The target is a glutaredoxin from the bacterium Flavonifractor plautii, and the binder is a minibinder of 89 residues.

Target: MAIKVYGSNICPGTMRFVSILTAHGIMPQFINVTGSIDHLKEFITFRDTSPLYDGMRGSGAIGFPLVQLEDGTYTRDVNTVLAGLGIDEKMEFSK
Starting binder: SSAENMKEFFGMLTDEQRIDLIRSIVKRFGKMSTENQKKVLRMLLVMMKAVKDEKLFEEVYRSVMNNASPEARELVREFRREWDAMKRQ

Computed backbone of the complex, before any changes:
């Protein structure tokens, strides 16, 4: 099964992450949270209770992208995902 | 399927984002392993068929042919043949 990426086509970090995956021959299932009410509900339901979002809920930060690996494990750490796939490229986060 | 996932994702993008994505992938093509070049050519074909832009296709084709490993070159020729066949329909 492909990995799933929850994010938005209007989120630059989401788009850059998907472009790196695509450039290495990995075709994620992209769940566009801003393109479907059902996808939005799915993401919010997860975000409401997941420990991955502790300290973020109530801050205004969204927390994209969210990745579900093939083993069902969720993570927000995109560079660990890239390394685990054998991709030596890393995302830089602007400060 | 993976191809259908990519078609759906690509369909959500603006034209500018589509071009940016294609160019981002092509920029990385020469650094890919042979195995990844082969996988990426298949995905690029899906994207190029959806865009249907001859000028962009010629740019992409030139870049990937110039940077393909020897083992991937036949797939680059197939990439072109598939594009040309699509245009005749």
């Amino acid at each position: 099964m492909a990995i799933k990426v929850y994010g938005s086509n209007i989120c630059p970090g989401t788009m850059r992450f998907v472009s790196i995956l695509t450039a290495h021959g990995i075709m994620p299932q992209f769940i566009n949270v801003t393109g479907s009410i059902d996808h939005l509900k799915e993401f919010i339901t997860f975000r409401d209770t997941s420990p991955l979002y502790d300290g973020m809920r109530g801050s205004g930060a969204i927390g994209f992208p969210l990745v579900q690996l093939e083993d069902g494990t969720y993570t927000r750490d995109v560079n660990t995902v890239l390394a685990g796939l054998g991709i030596d490229e890393k995302m830089e986060f602007s400060k | 399927s993976s191809a259908e996932n990519m078609k759906e994702f690509f369909g959500m993008l603006t034209d500018e984002q589509r071009i940016d994505l294609i160019r981002s992938i092509v920029k990385r093509f020469g650094k890919m392993s042979t195995e990844n070049q082969k996988k990426v050519l298949r995905m690029l074909l899906v994207m190029m068929k959806a865009v249907k832009d001859e000028k962009l296709f010629e740019e992409v084709y030139r870049s990937v042919m110039n940077n393909a490993s020897p083992e991937a070159r036949e797939l680059v020729r197939e990439f072109r043949r598939e594009w040309d066949a699509m245009k005749r329909q």

Every structure and every binding effect described here is computed; none of it comes from a measurement.

Take D20, in the binder's helix 2. It has no lasting contact with the target. What might an aromatic ring do there, with the mutation D20→Y? Predicted affinity is higher, and the working design now carries Y20. The new ring rests against the target's M15, and the binder's Q17 also gains contact with M15, while V40 loses its contact with the target's A23. A likely reason is that a large aromatic side chain can cover a nonpolar methionine where a short, charged aspartate does not.

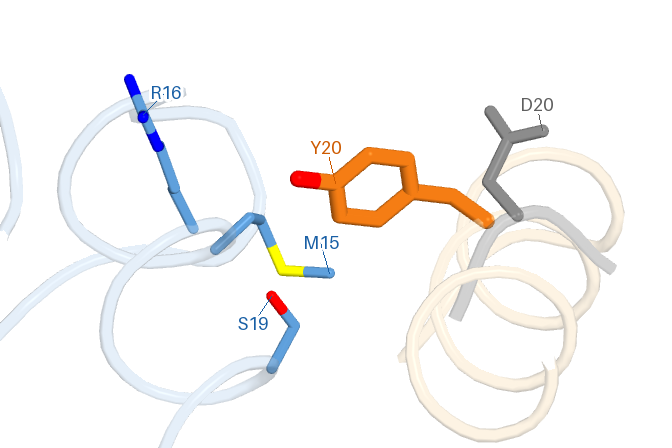
D20→Y in close-up, with the old side chain in gray, the new one in orange and the target's M15, R16 and S19 in blue. Dashes in these pictures mark polar contacts in a single prediction; the description keeps to bonds found in a majority of the models.

One position along in helix 2 sits L21, which lies against the target's S19 and T22. Both of those are polar. Would a polar ring serve better, as in L21→H? This mutation is computed to be strongly unfavorable, so L21 stays. H21 touches V18 and S19 but no longer T22, and Q17 loses a hydrogen bond to the target's N9. The loss of that bond may contribute, though the contacts alone hardly account for so large a drop.

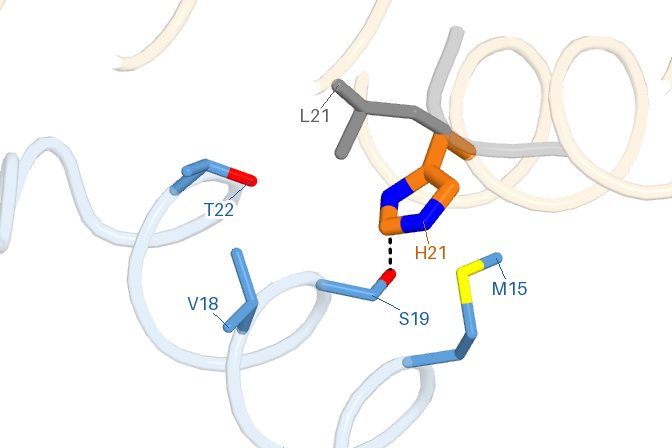
L21→H in close-up, with the target's M15, V18, S19 and T22.

Now helix 3, where N36 makes only a slight contact with the target's H24. The mutation N36→Q keeps the same amide group and adds one carbon of length. Does the extra reach help? The variant is predicted to impair binding, and N36 is kept. Q36 has no lasting contact with the target, and Q17 loses its touch on M15. Perhaps the longer, more flexible chain is harder to hold in place, but the contacts lost are small and explain little.

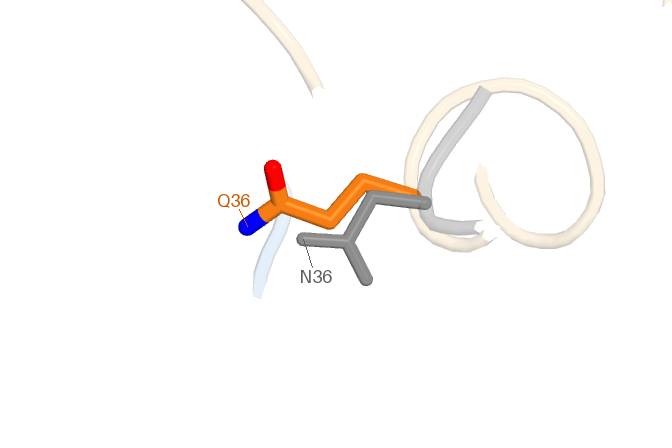
N36→Q in close-up, with the old binder laid onto the new pose and no target residue close enough to be drawn.

I25, in helix 2, lies against the target's T22 and A23. What happens if that greasy side chain becomes a charged one, I25→E? Binding is predicted to suffer badly, and the working design keeps I25. The model finds no placement of this variant that can be trusted, so there are no new contacts to read. The probable cause is that a carboxylate pays a high price for sitting where a nonpolar side chain was covered by the target.

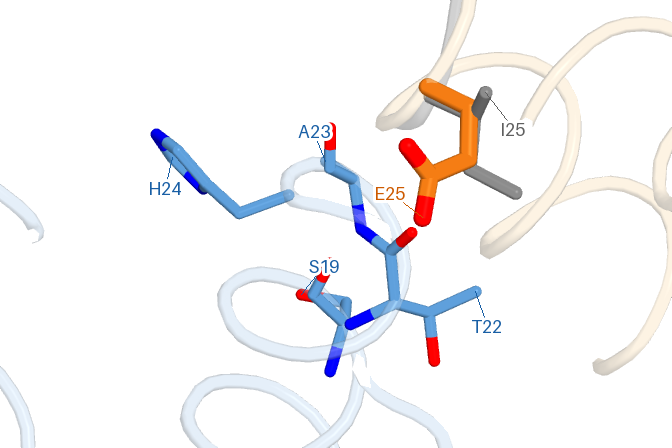
I25→E in close-up, with the variant laid onto the earlier design's pose beside the target's S19, T22, A23 and H24.

What if three residues turn more hydrophobic at once? The mutations are S2→L in helix 1, R28→W in helix 2 and M43→L in helix 3. Beforehand, S2 just grazes the target's M27, M43 touches T22, and R28 lies against A23 while forming a salt bridge with E89. The combined variant is expected to reduce affinity greatly, and all three changes are dropped. Again the predicted pose is too uncertain to read contacts from. Tryptophan cannot form the salt bridge with E89, which may matter, but nothing here separates the three mutations.

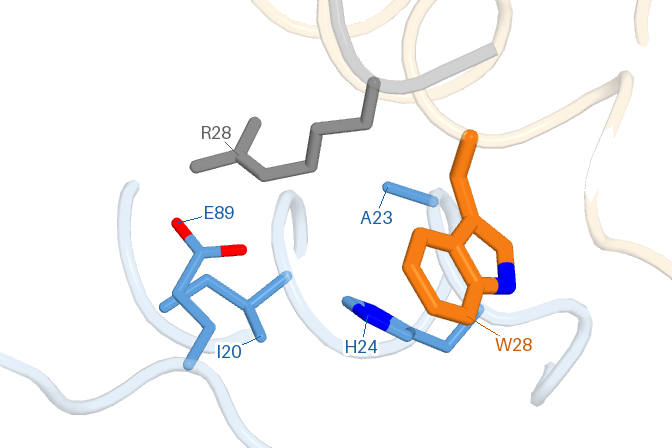
R28→W in close-up, with the target's I20, A23, H24 and E89.

S24, in helix 2, hydrogen-bonds to the target's S19. How much is that small polar group worth? The mutation S24→A removes the hydroxyl and little else. Predicted affinity is lower, so S24 remains. A24 makes only light contact with S19 and A23, and the hydrogen bond is gone. Losing it is the simplest explanation, since alanine's side chain has nothing to bond with.

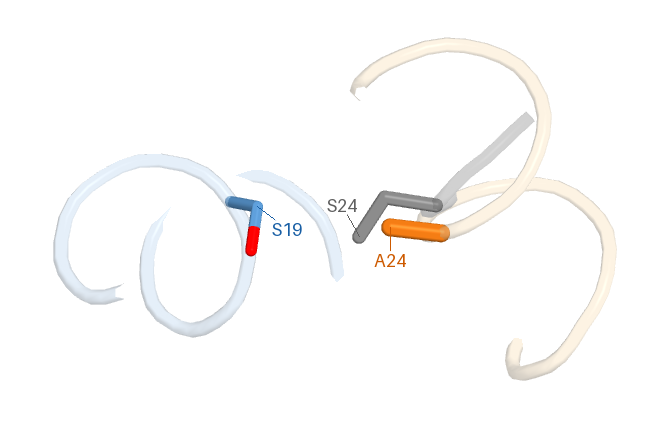
S24→A in close-up, with the target's S19.

In helix 1, the side chain of N5 hydrogen-bonds to the backbone of the target's M27 and also touches M27 and P28. Can a longer, negatively charged side chain take over, as in N5→E? It is computed to be unfavorable, and N5 is retained. E5 keeps only faint contact with P28 and Q29. The likely cost is the lost hydrogen bond to M27, along with the contact around it.

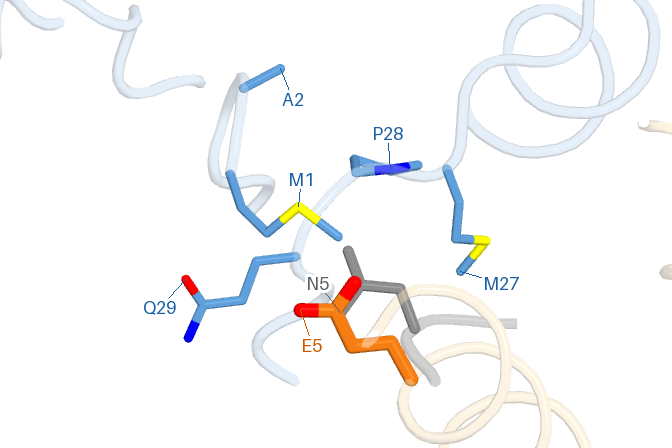
N5→E in close-up, with the target's M1, A2, M27, P28 and Q29.

Q17, in helix 2, is busier. Its side chain hydrogen-bonds to both the backbone and the side chain of the target's N9, and it touches M15 as well. Would arginine, longer and positively charged, hold on just as well after Q17→R? The variant is predicted to impair binding severely, and Q17 stays. R17 merely brushes S19. F10, M12 and L21 pick up contacts with T22, N9 and A23, but Y20 loses M15, and both R28 and M32 lose A23. The loss of both hydrogen bonds to N9 is the most plausible reason.

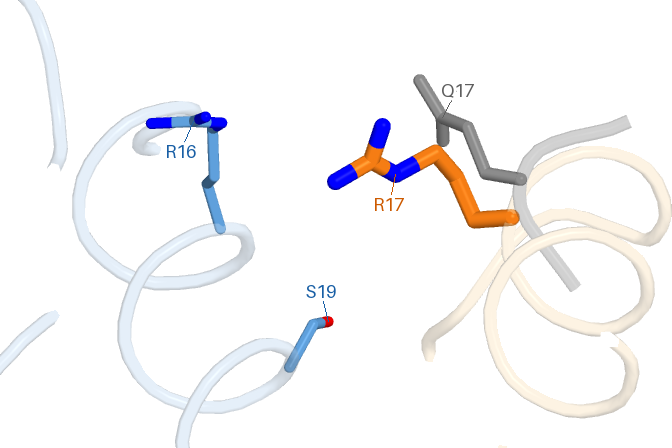
Q17→R in close-up, with the old binder laid onto the new pose beside the target's R16 and S19.

Back to S24, still hydrogen-bonded to the target's S19. Suppose the side chain grows and stays polar: S24→E. Is it worth giving up the serine? This time the mutation is computed to be favorable, and E24 joins the working design. The hydrogen bond to S19 is no longer seen, and Q17 loses its contact with M15, yet E24 lies against S19. Its greater length may let it cover S19 more fully.

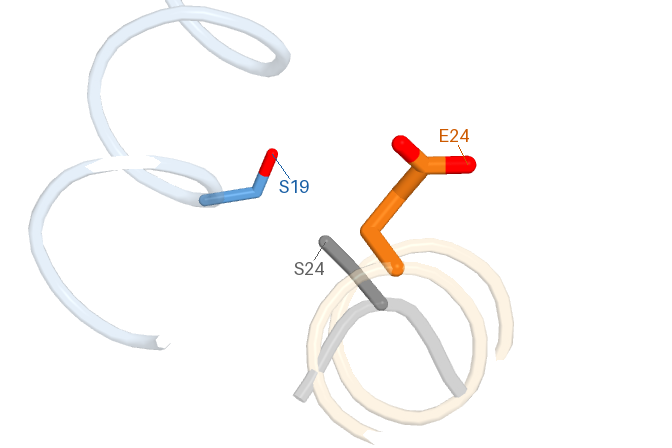
S24→E in close-up, with the target's S19.

M12, in helix 1, rests on the target's F30 and N32. What would arginine do in its place, M12→R? It is expected to reduce affinity by a wide margin, and M12 is kept. The side chain of R12 reaches the target's G35, bonding to its backbone, while the binder's own backbone at this position hydrogen-bonds to N9. L13 gains N9, and Q17 and L21 gain M15. Against that, F30 and N32 are given up, and N5 loses its hydrogen bond to M27 and its contacts with M27 and P28. Plausibly, the long charged chain turns away from the surface that methionine covered, and the new bonds do not repay the loss.

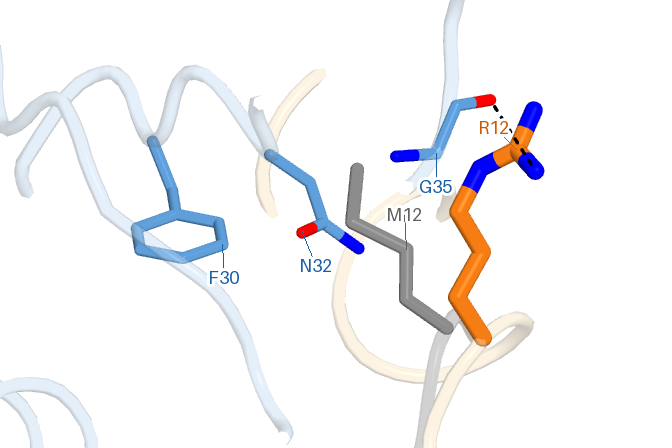
M12→R in close-up, with the target's F30, N32 and G35.

M32 sits in a loop of the binder and touches the target's A23. The target's H24 is close by. Which is the better partner here, the greasy methionine or a polar amide, M32→Q? The variant is predicted to improve binding, and the working design takes Q32. The new residue hydrogen-bonds to H24 and lies against it, while N36 gains contact with H24 and M43 with T22. An amide can pair with the polar ring of a histidine, which methionine does poorly, and that is probably the gain.

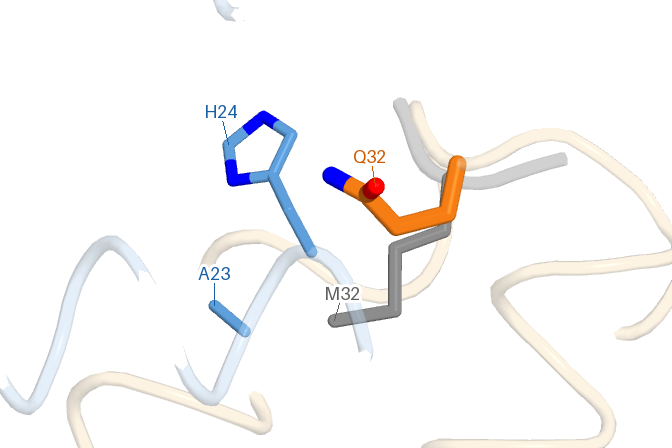
M32→Q in close-up, with the target's A23 and H24.

I25 still lies against T22 and A23. If charge fails there, does a larger hydrophobic side chain do better, with I25→F? Predicted affinity is lower, and isoleucine holds its place. F25 touches the same two target residues. Around it, S2 gains M27 and N5 bonds to the backbone of F30, but N5 loses P28, F9 loses M27 and M12 loses F30. The ring may simply be too bulky for the space, shifting its neighbors.

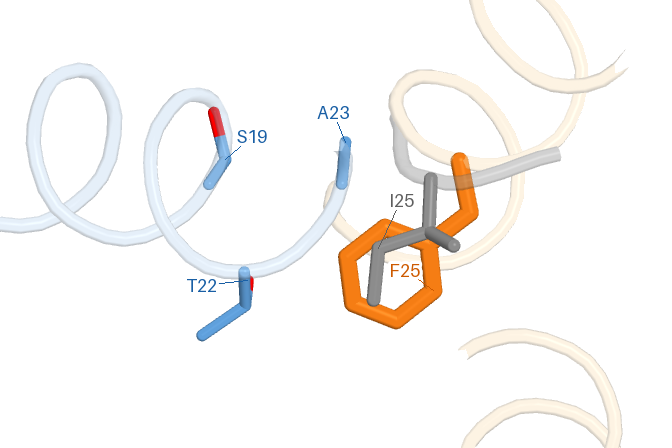
I25→F in close-up, with the target's S19, T22 and A23.

Next, three mutations together: Y20→D and E24→S, which restore the starting residues, and Q32→R, which puts a positive charge in the loop. Y20 touches M15, E24 touches S19, and Q32 both bonds to and touches H24. Can the design do without the first two if the third is new? The set is predicted to impair binding heavily, and none of it is adopted. D20 has no lasting contact, S24 regains its hydrogen bond to S19, and R32 still bonds to H24, though N36 loses a bond to H24's backbone. Losing Y20's cover of M15 fits the result, but the share owed to each mutation is unknown.

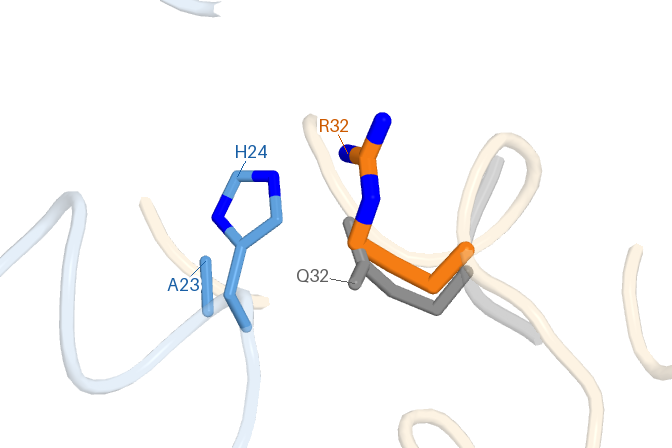
Q32→R in close-up, with the target's A23 and H24.

Does E24 need its negative charge, or only its length? E24→Q keeps nearly the same shape and removes the charge. Predicted affinity is essentially unchanged, and the working design keeps E24. Q24 lies against S19 just as glutamate does, and the only contact lost is M43's with T22. This suggests that length and polarity matter more here than charge.

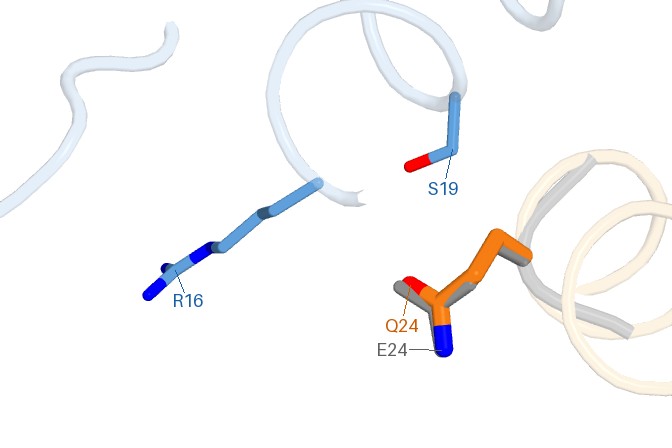
E24→Q in close-up, with the target's R16 and S19.

What of making three positions polar at once: M6→Q and M12→Q in helix 1, with L21→H in helix 2? M6 touches T22 and M27, M12 touches F30 and N32, and L21 touches S19. The combination is expected to enhance affinity, and all three mutations enter the working design. Q6 keeps M27. Q12 gives up F30 but bonds to N32, and its backbone bonds to N9. H21 touches V18, S19 and T22 and bonds to S19, while N36 loses some contact with H24. The added hydrogen bonds to polar target residues may explain the gain. Histidine at 21 does poorly alone in an earlier background, so its value seems to depend on its surroundings, and no single mutation can claim the credit.

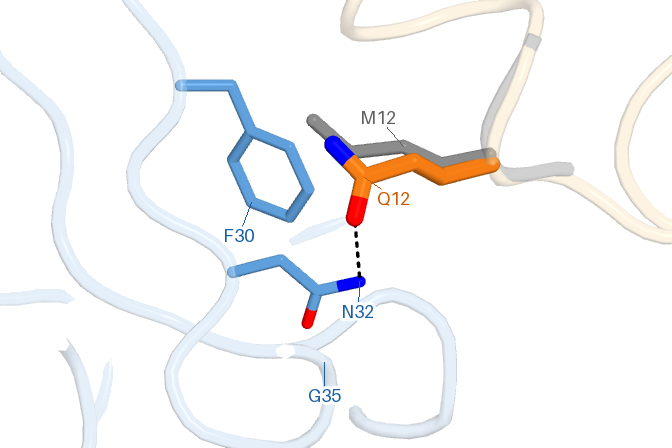
M12→Q in close-up, with the target's F30, N32 and G35.

L13, in a loop, touches the target's M15. Would a bigger, aromatic side chain gain from reaching further, L13→F? It is computed to be unfavorable, and L13 stays. F13 does touch more, namely N9, M15 and F30, and F9 and F10 also gain contacts. But N5 loses its bond to M27's backbone and its contacts with P28 and Q29. The extra bulk probably disturbs helix 1 nearby, costing more than it brings.

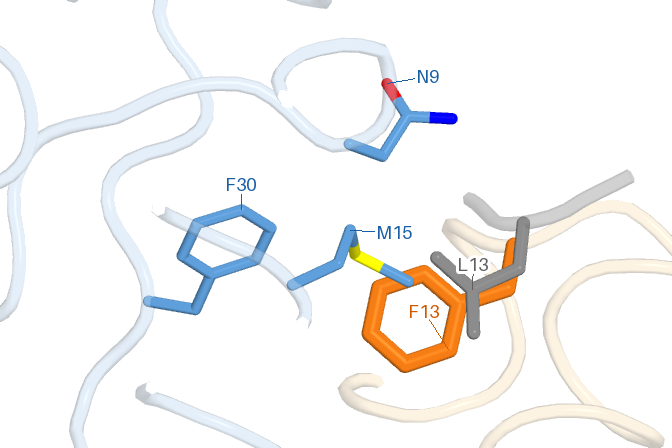
L13→F in close-up, with the target's N9, M15 and F30.

The best design overall is therefore the one carrying Q6, Q12, Y20, H21, E24 and Q32, and its predicted affinity is far higher than that of the starting binder.

Final binder: SSAENQKEFFGQLTDEQRIYHIREIVKRFGKQSTENQKKVLRMLLVMMKAVKDEKLFEEVYRSVMNNASPEARELVREFRREWDAMKRQ

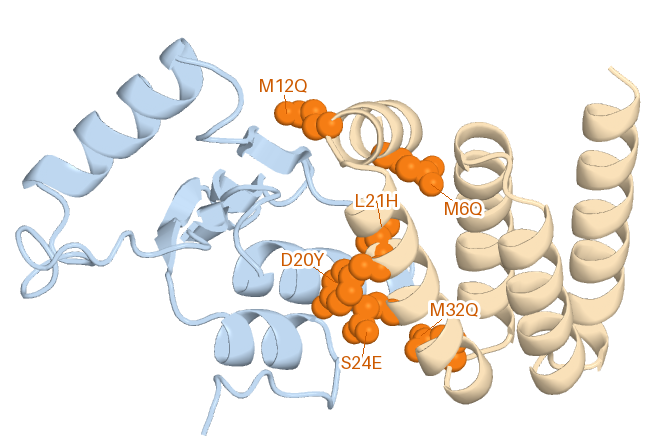
The whole final complex, with the target in pale blue, the binder in pale orange and the side chains that differ from the start as orange spheres.

So what does this target want from a binder? The predictions favor a nonpolar core of moderate size: I25 against T22 and A23, where both charge and a larger ring do worse, and L13 against M15, where phenylalanine does worse. They favor an aromatic residue at 20 to cover M15. Around this core they favor precise polar contacts: N5 to the backbone of M27, Q17 to N9, and Q32 to H24. At 24, a long polar side chain is preferred over serine or alanine, charged or not. At 12, arginine is to be avoided, while glutamine does well in company with Q6 and H21, a trio best treated as a unit. N36 is better left alone than lengthened. R28, with its salt bridge to E89, looks worth keeping, though its replacement is only tried alongside two other changes. Above all, more contacts do not guarantee a better prediction: a new side chain also has to leave its neighbors' good contacts in place.